# Minibinder variants against a bacterial DUF1398 protein

The target is a DUF1398 domain-containing protein from bacteria.

Target sequence: MSKAIENLAAAQKHAIANRPKVGGFPYLAEALRRAGVIRNLWFLPACQSLYLTNDGPVVSQGTPLVAGTTDVPAFDRDALISALRTDQAGQSTFPEFLAASWRAGVLRYDVDFAARTVAYYGCNGEEYVESYPAVEIEF

Starting binder sequence: MTTVDPATATPRERRLAVAEELLRRAARGDQVVWNQLLEMAFRRGDPDPELADEIADRMQEVLDRQ

Structure prediction before any mutation:
Amino acid sequence: MSKAIENLAAAQKHAIANRPKVGGFPYLAEALRRAGVIRNLWFLPACQSLYLTNDGPVVSQGTPLVAGTTDVPAFDRDALISALRTDQAGQSTFPEFLAASWRAGVLRYDVDFAARTVAYYGCNGEEYVESYPAVEIEF
Amino acid sequence: MTTVDPATATPRERRLAVAEELLRRAARGDQVVWNQLLEMAFRRGDPDPELADEIADRMQEVLDRQ
């Protein structure tokens, strides 16, 4: 098992064990950043997650959203925002959110842990970016 | 074991059912699901902190077993 895989797993384990009562994604993101994780990219049709870390890349394979050959849906910013707000309100599961994002034309999204952004991309240069707040993690 | 009827399940019931299935896979050593569990335990907006905390506790139990 590579150092990158071991370090990523240790950072995730640490985040779970030391989570604040109200932490959410901003806490997890800062814990990963401190462990040397630079970016996390999701490629939606294949449902692959790539971590780019100071110790090397790590790929995680999920269950693909598509089978066979299919068109890529057109990017629909309003549908994406609706999917995001539904999920953020607790009204969807994570697989339902990924499927809704795909139907809204999201090809991939990219978490930048230094910028504290999540950027959603369509096929033709379309981009929708949201930010999340900084948090402090004490040792 | 929780059984969910899709025709009547609330969003919370569906989220719990998904988490339970992913936790069963993680407990059997299937690390592929771990990122999805993390996304559920550390949700943006944090609309149901009690559910998120339960998922995280269950993830911790899996990690403690390893």

All structures here are computed, and every effect on binding is a prediction that no experiment has checked.

## The binder's loop and helix 3

Problem 1. With D46->N in its loop and D53->E in helix 3, does the binder become less sticky toward the target?

Solution. Yes, it is predicted to be less sticky, so the start remains the running best. Binder D46 only grazes target V22, G23 and G24, while D53 forms a salt bridge with target R19. The longer glutamate may misplace that charge, but the variant has no reliable pose and either mutation could be responsible.

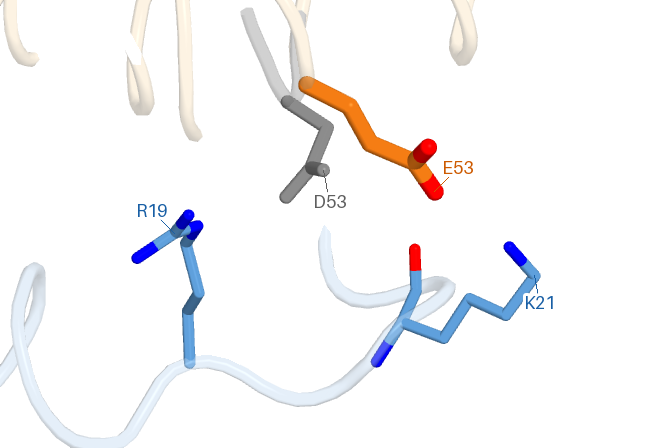
D53->E overlaid on the starting pose near target R19 and K21, with the old side chain gray, the new one orange and target residues blue. The close-ups each come from a single predicted structure, whose polar contacts are dashed; the text follows the consensus of the predictions, so the two can differ.

Problem 2. Would L63->F in helix 3 be a step backward for this binder?

Solution. Yes, predicted binding worsens sharply. Binder L63 rests against target K13, whose long side chain offers a hydrocarbon surface. A rigid ring may be too bulky there, though the modelled complex is too uncertain to show it.

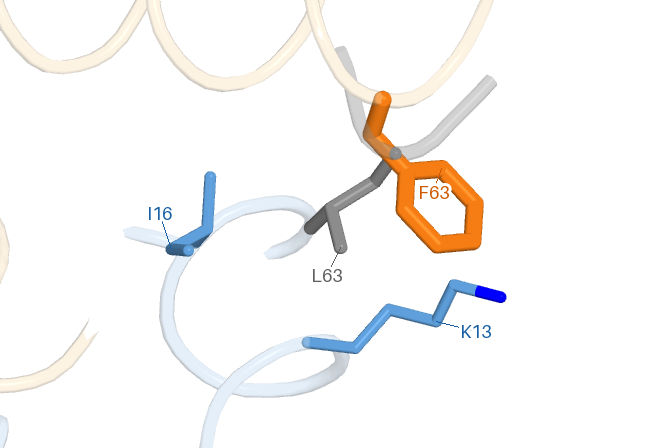
L63->F overlaid on the starting pose near target K13 and I16.

Problem 3. Should I expect D53->S in binder helix 3 to leave binding intact, or change it?

Solution. Expect a change for the worse. Serine is short and neutral, so it cannot keep the salt bridge to target R19. Losing that pairing is the likely cost, although the new contacts are unresolved.

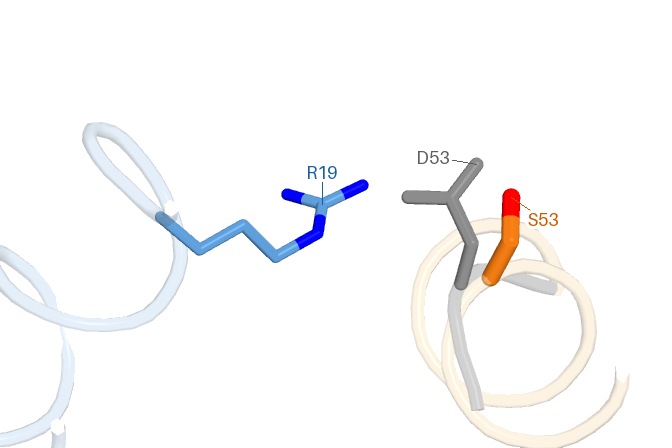
D53->S overlaid on the starting pose near target R19.

Problem 4. Do the loop mutations F42->Y and D46->T disrupt the binder's association with the target?

Solution. Yes, modelled association is severely disrupted. Binder F42 nestles among target A15, I16, R19, G24, Y27 and L28, and its backbone hydrogen-bonds to that of target F25. This largely nonpolar pocket may not accommodate tyrosine's hydroxyl. However, no dependable pose emerges, and the mutation at the lightly touching D46 may contribute.

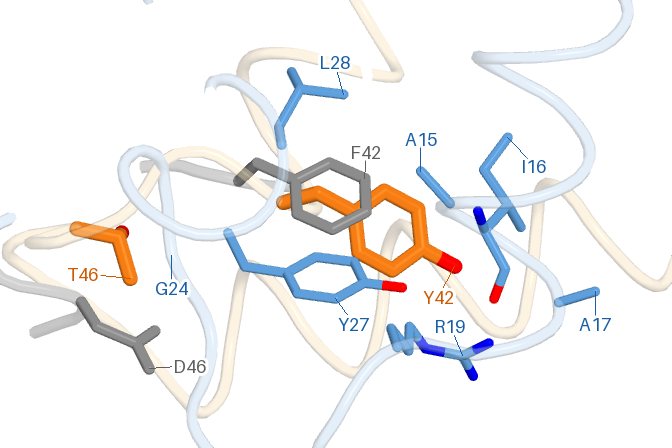
F42->Y and D46->T overlaid on the starting pose near target A15, I16, R19, Y27 and L28.

## The binder's helical faces

Problem 5. With R14->E in helix 1 and M59->Y in helix 3, does the binder become less sticky?

Solution. Yes, far less sticky in the prediction, which cannot place it reliably. Binder R14 pairs with target E96 and hydrogen-bonds to the backbone of target Q91, while binder M59 lies against target I16. Glutamate would bring like charges together and tyrosine might crowd I16, but this round cannot separate the two.

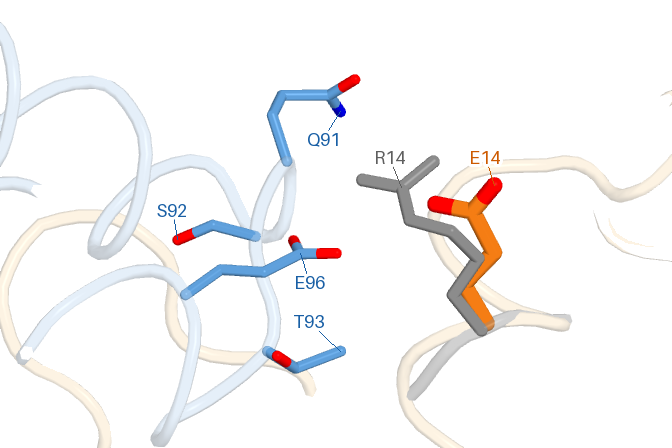
R14->E overlaid on the starting pose near target Q91, S92, T93 and E96.

Problem 6. Would L38->V in helix 2 be a step backward for the binder?

Solution. No, in predicted binding it is more like standing still, and the mutation is not kept. Binder L38 touches target Q12, I16 and L28, whereas the shorter valine reaches only L28. The other contacts appear dispensable at this position.

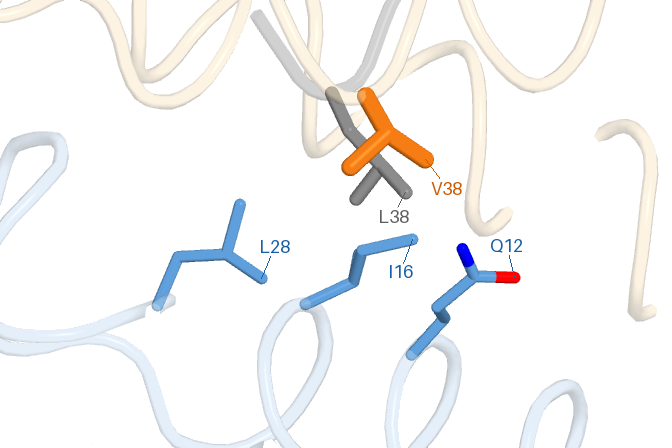
L38->V beside target Q12, I16 and L28.

## The loop after binder helix 2

Problem 7. Should I expect F42->I in the binder's loop to leave binding intact, or change it?

Solution. Expect a large change for the worse, with no trustworthy pose. Isoleucine is hydrophobic too, but it branches near the backbone and probably cannot fill the pocket between target I16, Y27 and L28 as a flat ring does.

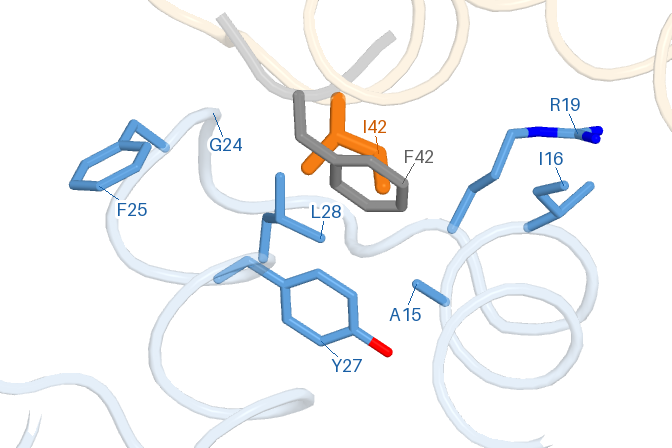
F42->I among target I16, R19, F25, Y27 and L28.

Problem 8. Do R43->P and P47->A in the loop disrupt the binder's association with the target?

Solution. No, predicted association is greatly promoted, and this variant becomes the running best. Binder R43 forms a salt bridge with target D87 and hydrogen bonds to the backbones of target D87 and S92. P43 trades these for a backbone hydrogen bond with target F25. Binder P47 touches target Q88, A89 and G90, of which A47 keeps only A89, and binder P49 now meets target V22.

Proline restricts the backbone, so moving it may settle the loop into a better-fitting shape. Neither mutation can be credited alone.

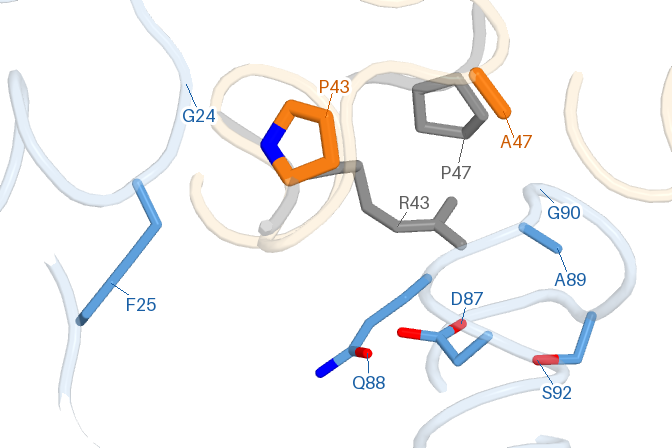
R43->P and P47->A near target F25, D87, Q88, A89, G90 and S92.

## Binder helices 2 and 3

Problem 9. With L38->K in helix 2 and L63->P in helix 3, does the binder become less sticky?

Solution. Yes, it is computed to be less sticky than the running best. There, binder L38 touches target Q12 and I16, whereas K38 touches target Q12 and L28 and hydrogen-bonds to target Y51. Binder position 63 loses target K13, and binder Q60 loses target A17. Proline may fray the end of helix 3, and partly burying a lysine may also be costly.

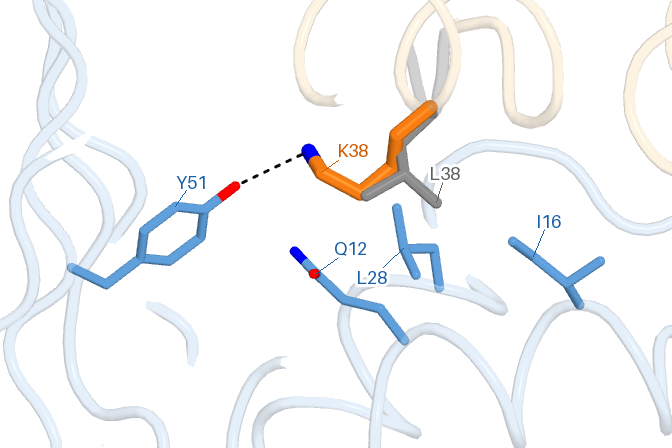
L38->K beside target Q12, I16, L28 and Y51.

Problem 10. Would N35->S with Q36->S in helix 2 be a step backward for the binder?

Solution. Yes, predicted binding worsens greatly. Binder N35 contacts target W42 and hydrogen-bonds to target S60, while binder Q36 leans on target F94. Serines remain polar but may be too short to reach these partners. Their contacts and individual effects are unknown.

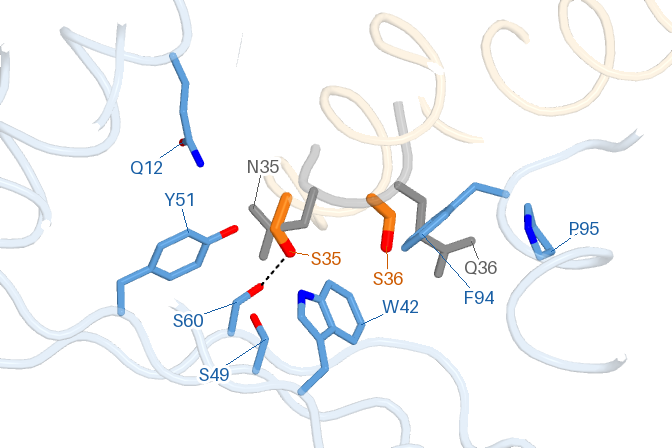
N35->S and Q36->S near target W42, S49, S60 and F94.

## The target pocket beside F25 and its surroundings

Problem 11. Should I expect F42->L in the binder's loop to leave binding intact, or change it?

Solution. Expect it to become much worse. The variant has no reliable placement, but leucine plausibly lacks the reach and flat face with which phenylalanine spans the pocket from target I16 to Y27. As with isoleucine, hydrophobicity alone seems insufficient.

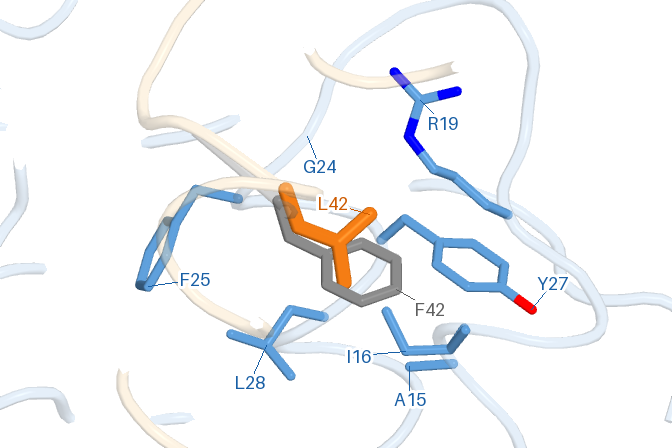
F42->L among target I16, R19, F25, Y27 and L28.

Problem 12. Does F42->Q in the loop disrupt the binder's association with the target?

Solution. Yes, association is heavily disrupted in the model, leaving the pose uncertain. Glutamine removes the ring and offers a polar amide, probably a poor match for nonpolar target A15, I16 and L28.

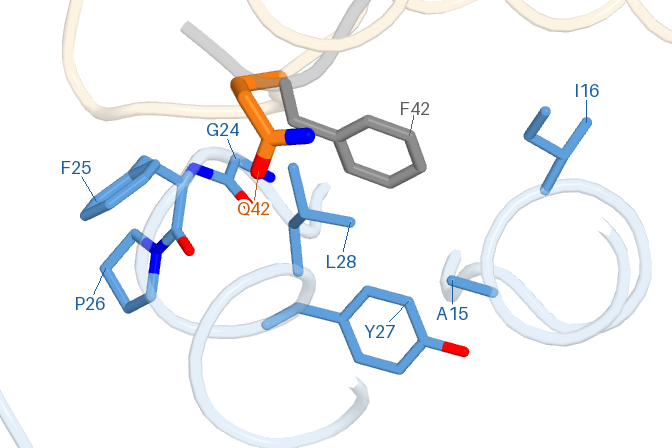
F42->Q overlaid on the running best's pose near target A15, I16, F25, Y27 and L28.

Problem 13. With F42->A in the loop and D57->E in helix 3, does the binder become less sticky?

Solution. Yes, it is predicted to be much less sticky. Alanine would leave the pocket mostly empty, and glutamate could disturb the salt bridge from binder D57 to target R19. No clear pose tests either idea, though the single mutations of F42 suggest that losing the ring would suffice.

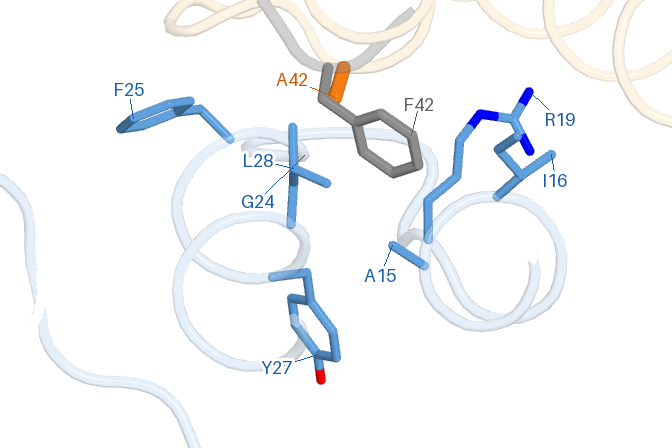
F42->A among target I16, R19, F25, Y27 and L28.

Problem 14. Would N35->L in helix 2 with P43->A in the loop be a step backward for the binder?

Solution. Yes, modelled binding falls steeply, and the new contacts cannot be determined. Leucine's side chain cannot hydrogen-bond to the polar patch around target S60. Alanine could keep the backbone bond to target F25 but may loosen the loop. Either mutation, or both, could explain the loss.

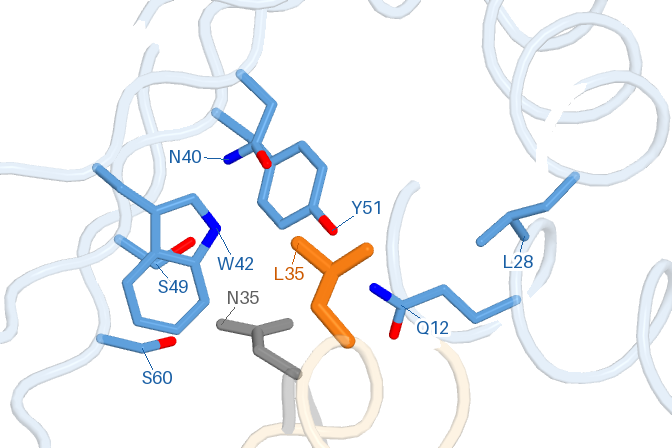
N35->L overlaid on the running best's pose near target W42, S49, Y51 and S60.

## The target's strands and the surface around Q91

Problem 15. Should I expect V32->F in binder helix 2 to leave binding intact, or change it?

Solution. Expect a change for the better, and F32 joins the running best. Binder V32 merely brushes target Q61, whereas F32 lies across target W42, C47, Q48, S49, S60, Q61 and G62. Binder Q31 gains contact with target S60, and binder Q36 and E39 with target W42.

Covering these strands with a ring appears to outweigh losing binder N35's hydrogen bond to target S60 and binder Q60's contact with target A17.

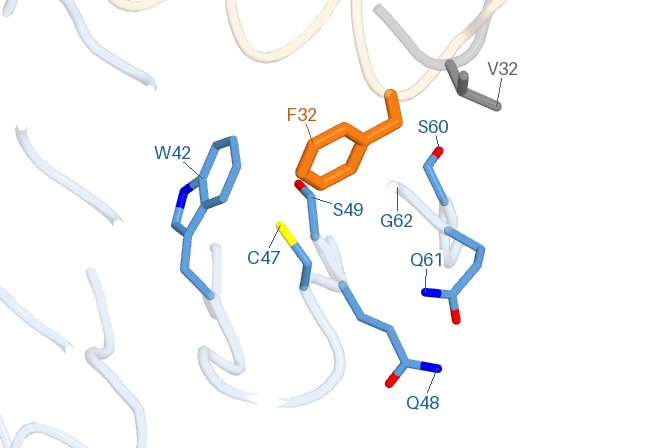
V32->F beside target W42, C47, Q48, S49, S60, Q61 and G62.

Problem 16. Do P11->I in helix 1 and V33->A in helix 2 disrupt the binder's association with the target?

Solution. No, predicted association is promoted, and both mutations enter the running best. Their own contacts do not explain why: binder position 11 touches target Q91 before and after, and position 33 has no stable target contact.

Elsewhere, binder R15 gains a hydrogen bond to the backbone of target S92, binder W34 gains one to target Q12, and binder N35 meets target S49. Binder R14 loses its bond to the target Q91 backbone, and binder P49 and Q60 leave target V22 and I16, respectively. The binder may be settling a little differently.

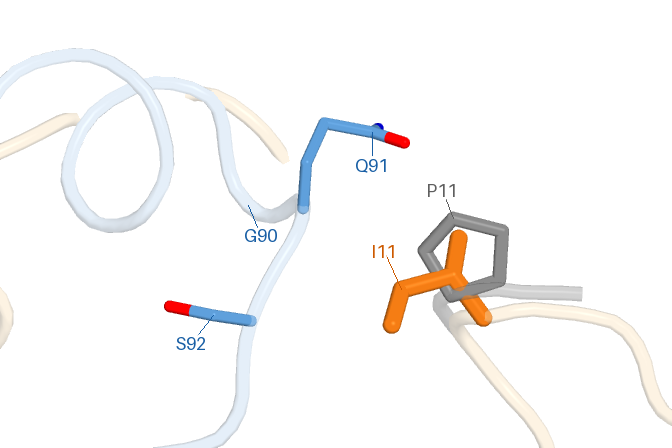
P11->I near target G90, Q91 and S92.

Problem 17. With E39->N in helix 2, does the binder become less sticky?

Solution. No, it is predicted to be about equally sticky, and the running best keeps E39. Binder E39 touches target W42 and F94, while N39 keeps only F94, and binder N35 regains its hydrogen bond to target S60. These shifts may offset each other, and a negative charge seems unnecessary here.

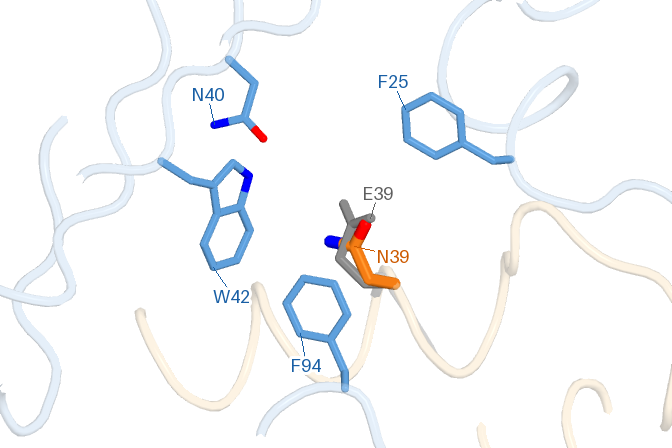
E39->N near target F25, N40, W42 and F94.

## The whole interface

The overall best design comes from round 16. It carries P11->I, V32->F, V33->A, R43->P and P47->A, has a confidently modelled interface, and is predicted to bind far better than the start.

Its sequence: MTTVDPATATIRERRLAVAEELLRRAARGDQFAWNQLLEMAFPRGDADPELADEIADRMQEVLDRQ

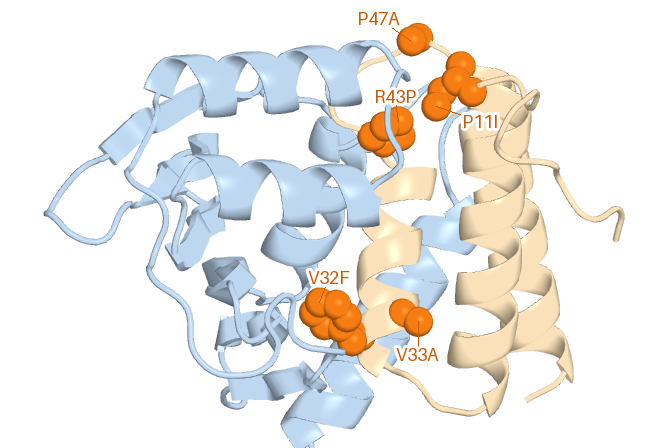
The final complex, with the target pale blue, the binder pale orange and side chains that differ from the start as orange spheres.

The predictions favor phenylalanine at binder position 42, filling the pocket around target I16, Y27 and L28, and at position 32, covering the strands near target W42 and S60. They also favor binder P43 with A47, and I11 with A33, each supported only as a pair.

Among polar contacts, they favor aspartate at binder position 53, facing target R19. The best design also keeps binder D57 at that arginine, R14 opposite target E96, and the amides N35 and Q36 near target S49, W42 and F94, though the evidence for these comes from paired mutations. Binder positions 38 and 39 tolerate valine and asparagine, respectively.

The predictions argue against aliphatic or polar replacements for binder F42, removing the charge at D53, shortening N35 and Q36 together, and replacing L63, beside target K13, with phenylalanine or possibly proline.